Minibinder variants against MoeZ

The target is the putative adenylyltransferase/sulfurtransferase MoeZ from Alphaproteobacteria.

Target sequence: MSLSNLQRQVIHDSGTIGEKKVASAAAAVRRINPHVAVETHDLRLGADNAAALVATYDIVVDGSDNFTTRYLLADVCAAERRPLVSAAIGAFDGSLTVLTPYETDAAGRPNPGYRDLFPEPPPAGTVPTCAEAGVIGVLPGILGSLQAMEVIKLVCGIGEPLVGRLLLVDALSMRFETIRYKARRTAAESA

Starting binder: SNKFLFVFVEAKGSGPQIKILLISDDDDGDDLLVAVSFPKQSLKNAVNGDDDDDEFVLRFEFS

The two are predicted to dock like this:
């Protein structure tokens, strides 16, 4: 079996009856590679714990399907000066961007943050979640692999991370478009 | 269904670790928090082709 086939497999494990979902995910990773260090956090992410948690990591990857978590992580990662690789998935489409608003571009302008792209979450109950609307099953794999590539670019200092750029994926047409977006705040306000 | 797929990085060598926090949702809509760490040099070696014949092994999957 090639590594590409392993990358497409969804890990399910019903043999861990009664265990928390975080423990089941960690066990699945260890079965594939017993040398990967895996840590789980059995907690609900909130304003009272997110900063301390995020500060212990180099990079945060957000694939959550709720606006509360997305905006919380965007705010906390900005304050803690941690890169955030943020993806969102719709029924047949997805988006991906990298957020480092605590840095500046080559012109000395602040890099944009999540709220420069999406200033406010939609009112509660007006936009269905991915669980409510449904998502074609291959799309999370596509967006997750793209997120991993952004992590590689950040760690290895290669290529061009999606900072100030939003990748839009239309899976039905297989069209990929990149839209530029800018910080609304000035450098003085960011400092 | 919320799933993470991790393809391992061959852990050859030592040195500074890269720690990544992944956030997804579980089947009940609660946050699913998983962290992975690996030697930074292992990833650089895989990108440069300096390691074994193993291909890239870092992958995320969520929903």
């Amino acid at each position: 079996m090639s590594l590409s086939n392993l990358q497409r497999q969804v890990i399910h494990d019903s043999g861990t009856i009664g265990e928390k979902k975080v423990a089941s995910a960690a066990a699945a990773v260890r079965r594939i590679n017993p040398h990967v260090a895996v840590e789980t956090h059995d907690l609900r992410l909130g304003a009272d714990n997110a900063a301390a948690l995020v500060a212990t990591y180099d990079i945060v990857v957000d694939g959550s399907d709720n606006f509360t978590t997305r905006y919380l992580l965007a705010d906390v990662c900005a304050a803690e000066r941690r890169p955030l690789v943020s993806a969102a998935i719709g029924a047949f489409d997805g988006s991906l961007t990298v957020l480092t608003p605590y840095e500046t571009d080559a012109a000395g302008r602040p890099n944009p943050g999540y709220r420069d792209l999406f200033p406010e979450p939609p009112p509660a109950g007006t936009v269905p979640t991915c669980a409510e609307a449904g998502v074609i099953g291959v799309l999370p794999g596509i967006l997750g692999s793209l997120q991993a590539m952004e992590v590689i670019k950040l760690v290895c200092g290669i290529g061009e991370p999606l900072v100030g750029r939003l990748l839009l994926v239309d899976a039905l047409s297989m069209r990929f478009e990149t839209i530029r977006y800018k910080a609304r705040r000035t450098a003085a306000e960011s400092a | 269904s919320n799933k993470f797929l991790f393809v391992f990085v061959e852990a050859k060598g030592s040195g500074p670790q890269i720690k990544i926090l992944l956030i997804s949702d579980d089947d009940d809509g609660d946050d699913l928090l998983v962290a992975v760490s690996f030697p930074k040099q292992s990833l650089k070696n895989a990108v440069n082709g300096d390691d074994d014949d193993d291909e890239f092994v870092l992958r995320f999957e969520f929903s």

Every structure and outcome here reflects a computed view of the interface, and none is a laboratory measurement.

The first variant makes A35D/F60W in the starting binder. A35, on strand 3, lies against target E39 and Y57, while F60, on strand 4, sits among target V61, G144, Q147, A148 and V151. Predicted binding is improved, and this becomes the template for further mutations. D35 hydrogen bonds to target H41 and Y57, and W60 keeps the same neighbors while hydrogen bonding to Q147 and the G144 backbone. Either set of bonds could account for the gain.

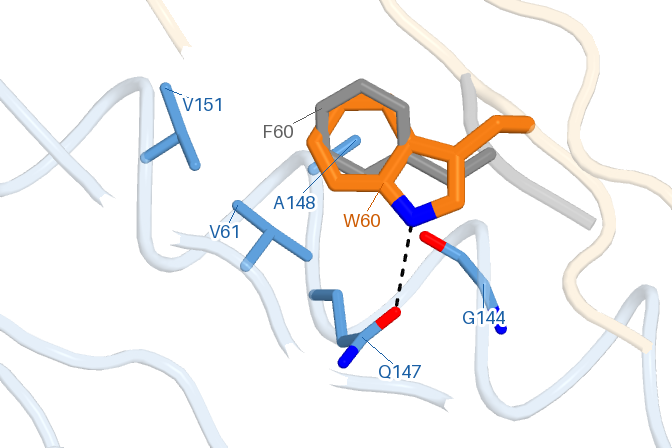
F60W beside target V61, G144, Q147 and A148, with the old side chain gray, the new one orange and target residues blue. These views use one predicted model apiece and draw its polar contacts as dashes; only those that persist from model to model count as bonds in the text.

V7I/K40M changes a strand 1 valine that grazes target V36 and a helix lysine that rests on target V155. The pair underperforms in silico. The binder shifts, I7 finds no stable partner and M40 hardly reaches V155, but the two effects cannot be separated.

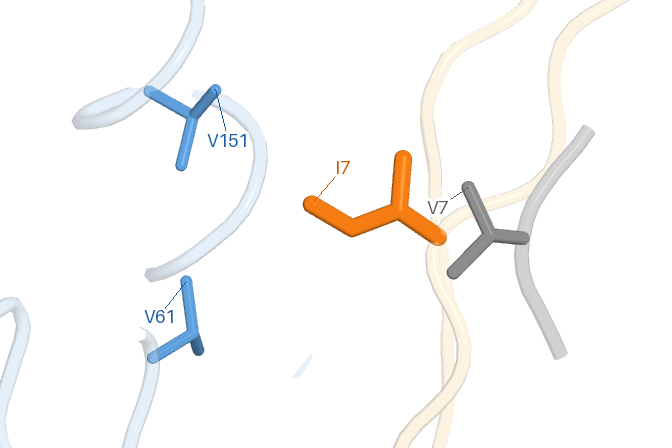
V7I with target V61 and V151.

In L21M/L43M, two binder leucines become methionine: L21 on strand 2, which contacts target L53 and Y57, and L43 on the helix, which contacts target I152, V155 and C156. Predicted binding is reduced. In a shifted pose, M43 keeps its neighbors while M21 trades target L53 for L45, V54 and V60. Flexible methionine may fit one or both sites less snugly.

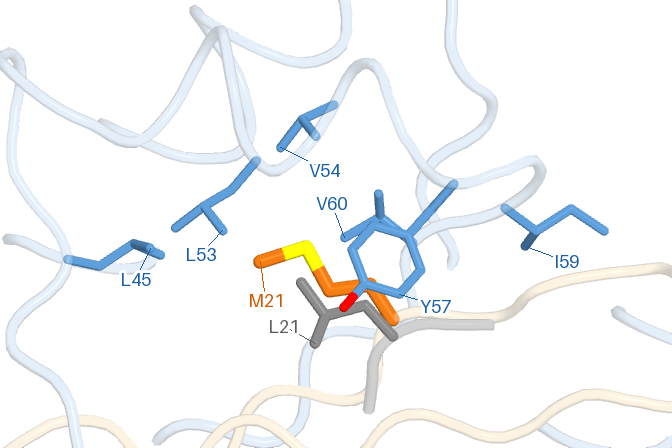
L21M among target L45, L53, V54, Y57 and V60.

L21Q/F62I alters the same strand 2 leucine along with loop residue F62, which touches target G63, A87, I89, L143, G144 and Q147. This is predicted to diminish binding sharply. The binder cannot be placed reliably, perhaps because a polar amide meets a hydrophobic patch, because the aromatic ring is gone, or both.

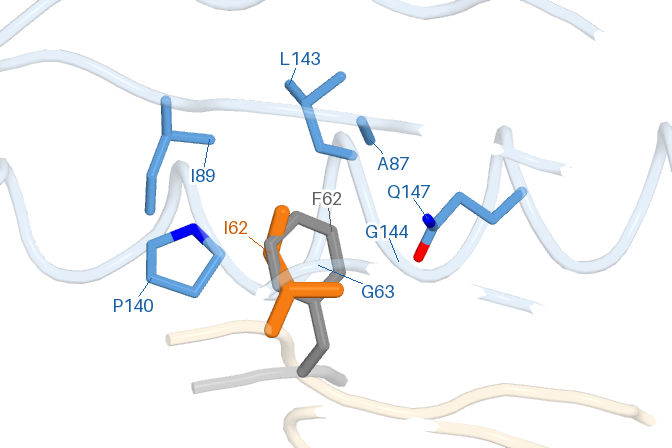
F62I with target G63, I89, P140 and Q147.

D35L replaces the binder aspartate that hydrogen bonds to target H41 and Y57. It falls far below the template in silico. Leucine still touches target E39 and Y57, but both side-chain hydrogen bonds disappear and the pose moves. This single mutation suggests that the site rewards a hydrogen bond acceptor, even with the like charge of E39 nearby.

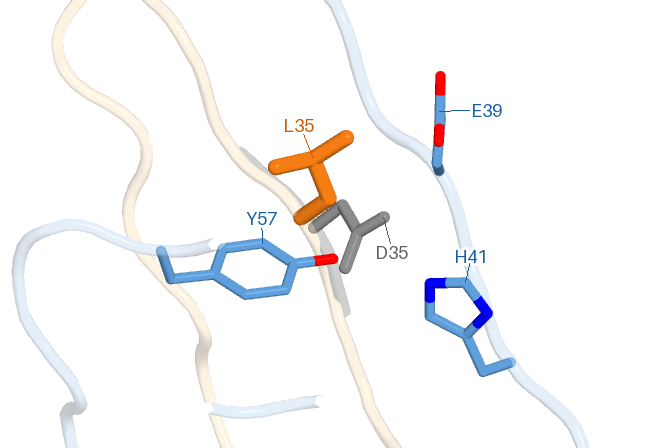
D35L beside target E39, H41 and Y57.

E10D/D35A shortens a strand 1 glutamate lying against target H35 and returns the aspartate facing target H41 and Y57 to alanine. Predicted binding is greatly reduced. The binder moves, D10 only brushes target N33 and H35, and A35 lacks the side-chain hydrogen bonds. That agrees with D35L, although E10D may contribute.

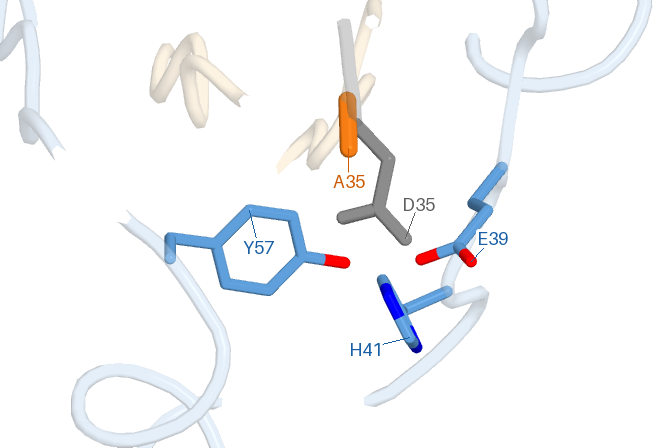
D35A beside target E39, H41 and Y57.

L43Q puts glutamine where the binder helix meets target I152, V155 and C156. The variant underperforms by a wide margin in silico, and no dependable binding pose emerges. A polar amide is probably a poor match for this nonpolar patch.

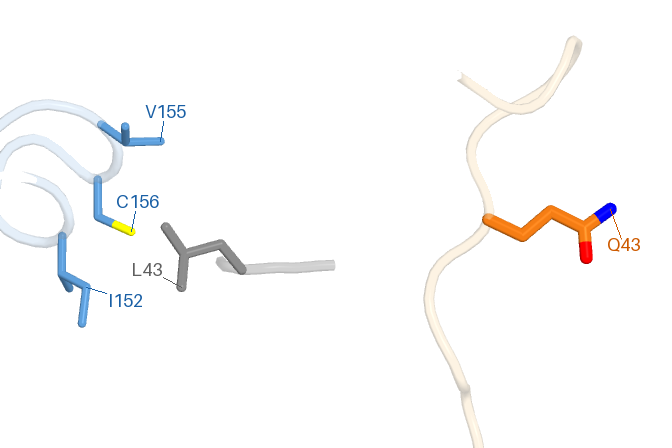
L43Q, overlaid on the template's pose, with target I152, V155 and C156.

L21A trims the leucine that contacts target L53 and Y57 and whose backbone pairs with target I59 and V61. Predicted binding drops steeply, and the binder's placement becomes uncertain. Alanine can make the same backbone bonds, so the likely cause is lost hydrophobic packing, perhaps along with a weaker preference for strands.

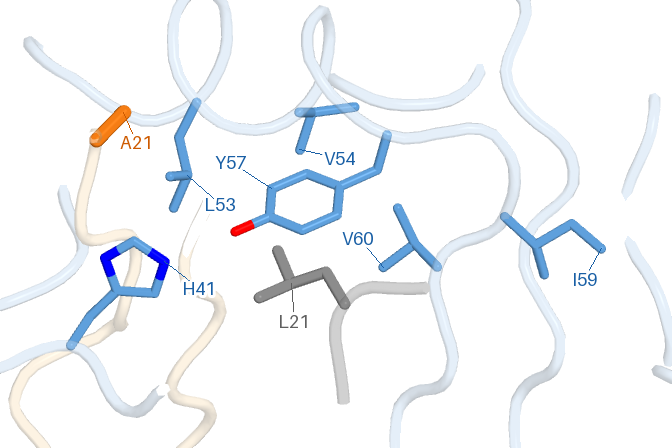
L21A, overlaid on the template's pose, with target L53, Y57, I59 and V60.

L32R puts a charge on strand 3, where leucine only skims target V22. The mutation is predicted to diminish binding. R32 forms a salt bridge with target D42, but the pose shifts, binder D26 comes near that same acid, and binder D31 loses its hydrogen bond to target N66. These costs may outweigh the new bridge.

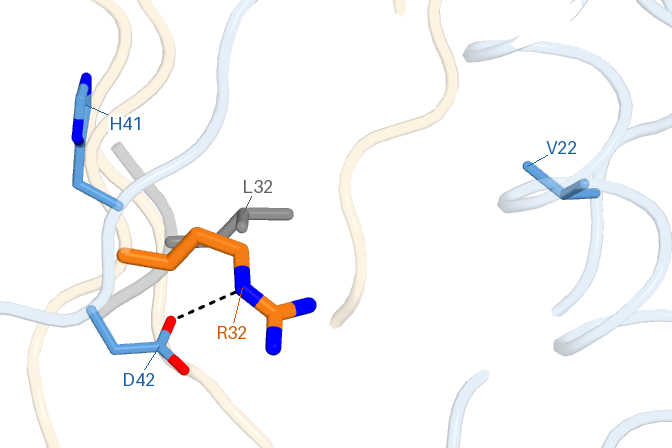
L32R near target V22, H41 and D42.

F4R replaces a loop phenylalanine in faint contact with target A25 and V29. It outperforms the template in silico and is carried forward. R4 has no consistent partner in this model, though binder L21 gains contact with target V60 and binder L33 with target L45. Arginine may suit an exposed position better, but its own contacts do not explain the gain.

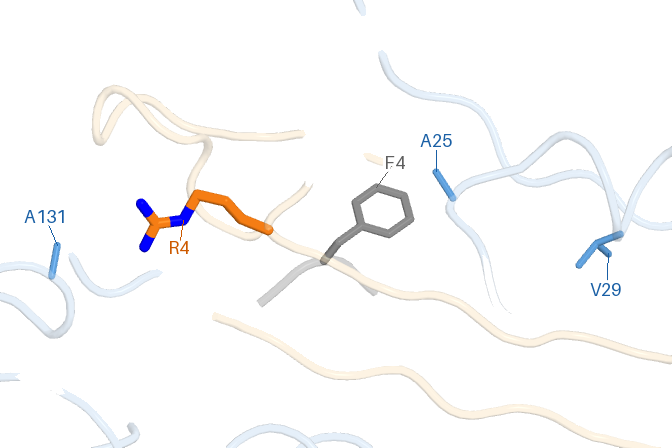
F4R with target A25, V29 and A131.

I23V/F62W changes a strand 2 isoleucine that touches target L73 and the loop phenylalanine now lying against target G63, G144 and Q147. Predicted binding is improved, and both mutations join the template. V23 keeps the isoleucine's contacts, including backbone pairing with target V61, G63 and S64. W62 spreads over target V61, D62, G63, I89 and P140 and hydrogen bonds to Q147. The larger ring and its NH offer a plausible explanation, although neither mutation is tested alone.

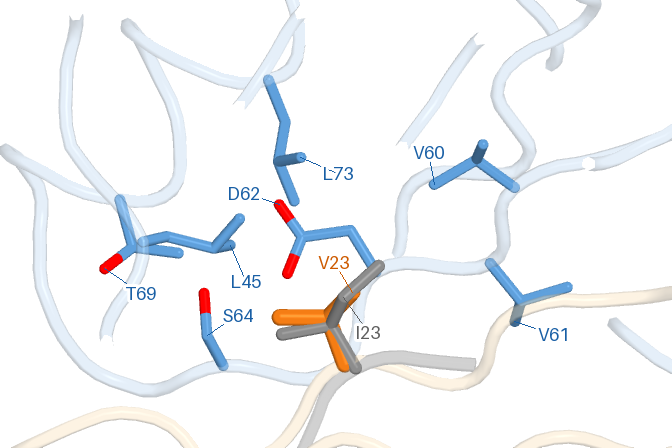
I23V with target V61, S64, T69 and L73.

F8W enlarges a strand 1 ring that rests on target R8. Predicted binding is essentially unchanged, and the template keeps F8. W8 makes no lasting contact, suggesting that packing against R8 adds little.

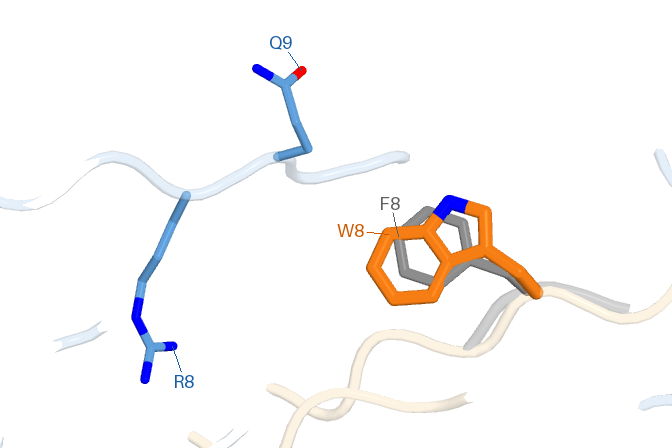
F8W near target R8 and Q9.

L21F/V34F introduces two rings, replacing the leucine against target L53, Y57 and V60 and a strand 3 valine loosely touching target V22, V38, E39 and T40. The combination is predicted to diminish binding severely. F34 meets target T40, while F21, like M21 earlier, leaves target L53 for L45 and V54. Leucine's shape may matter more than hydrophobic bulk, though V34F could share the blame.

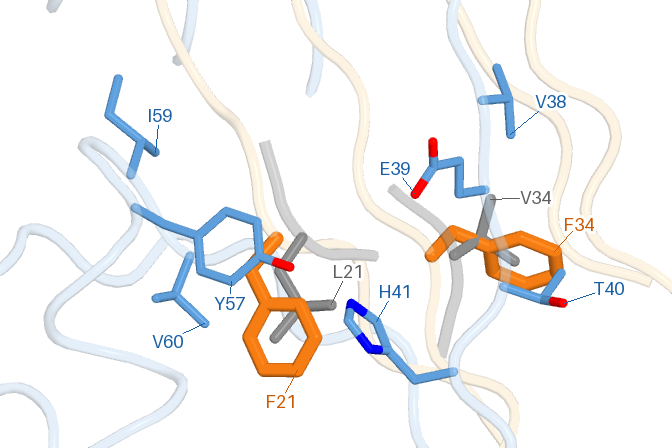
L21F/V34F with target V38, T40, Y57 and V60.

N2H/W60I changes a loop asparagine that grazes target D13 and the tryptophan hydrogen bonded to target G144 and Q147. The variant performs about as well as the template in silico and is not adopted. H2 bonds to the backbone of target G15, while I60 touches only G144. Either the gain offsets the loss, or W60 matters less than its contacts suggest.

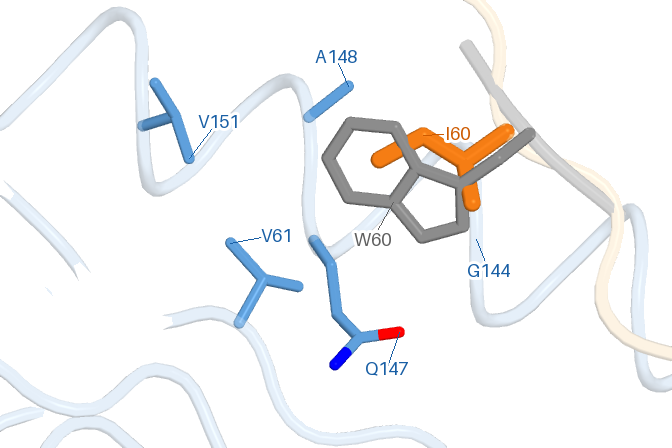
W60I among target V61, G144, Q147 and A148.

L32T/E55P alters a strand 3 leucine and a loop glutamate, neither of which holds a stable target contact. Predicted binding stays about level, so the template is retained. T32 just brushes target H41 and D42, and P55 has no regular partner, consistent with both being peripheral.

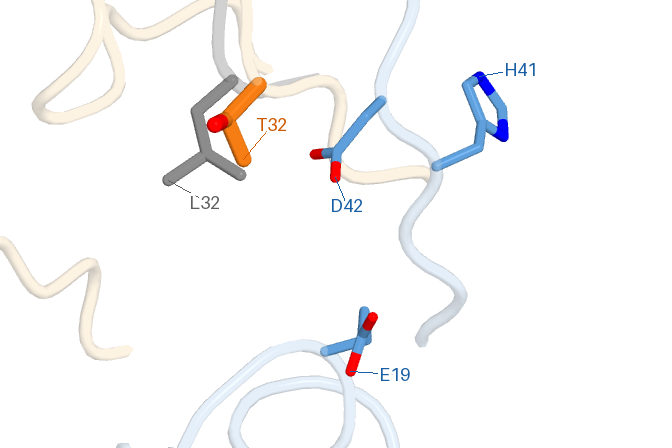
L32T near target E19, H41 and D42.

E61L removes the charge from a strand 4 residue lying against target G141. Predicted binding is strongly reduced. L61 still touches G141, so local packing does not explain the result. Farther away, binder F6, F8 and S14 lose their contacts with target V10, R8 and H35, respectively.

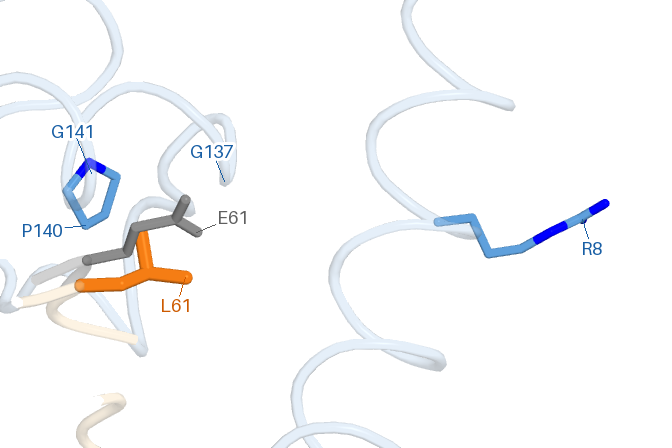
E61L with target R8, G137, P140 and G141.

The best design overall carries F4R/I23V/A35D/F60W/F62W. It far outperforms the starting binder in silico, and its interface is predicted with confidence.

Final binder: SNKRLFVFVEAKGSGPQIKILLVSDDDDGDDLLVDVSFPKQSLKNAVNGDDDDDEFVLRWEWS

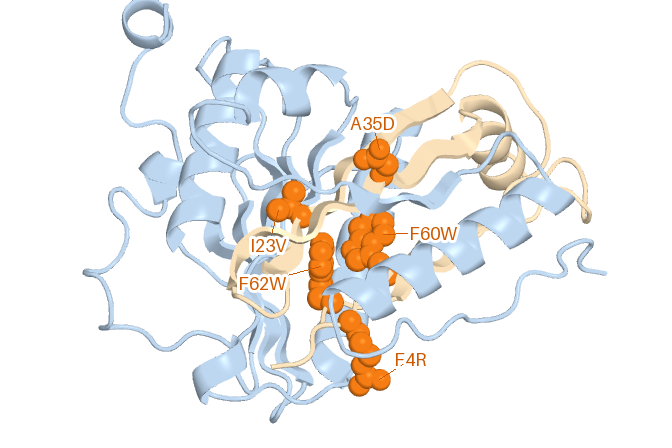
The final complex, with the target pale blue, the binder pale orange and side chains that differ from the start as orange spheres.

The predictions favor a binder that pairs its backbone with two stretches of the target: strand 2 (K19, L21, V23) along target D58 to S64, and strand 3 (L33, D35, S37) along target A37 to H41. On that frame, they favor leucine at binder position 21, against target L53, Y57 and V60, and leucine at 43, against target I152, V155 and C156. Binder position 35 does best with aspartate, which can accept hydrogen bonds from target H41 and Y57. Tryptophans at binder 60 and 62 combine packing with hydrogen bonds to target Q147, although each arrives with a second mutation and W60 appears replaceable alongside N2H. Arginine at binder 4 and glutamate at 61 are also preferred, for reasons the contacts leave unclear.

The predictions argue against shrinking binder L21, making L43 polar, or putting leucine in place of D35 or E61. Every paired variant that replaces L21 also underperforms in silico. An added salt bridge at the edge, as in L32R, need not boost predicted binding when it comes with a shifted pose.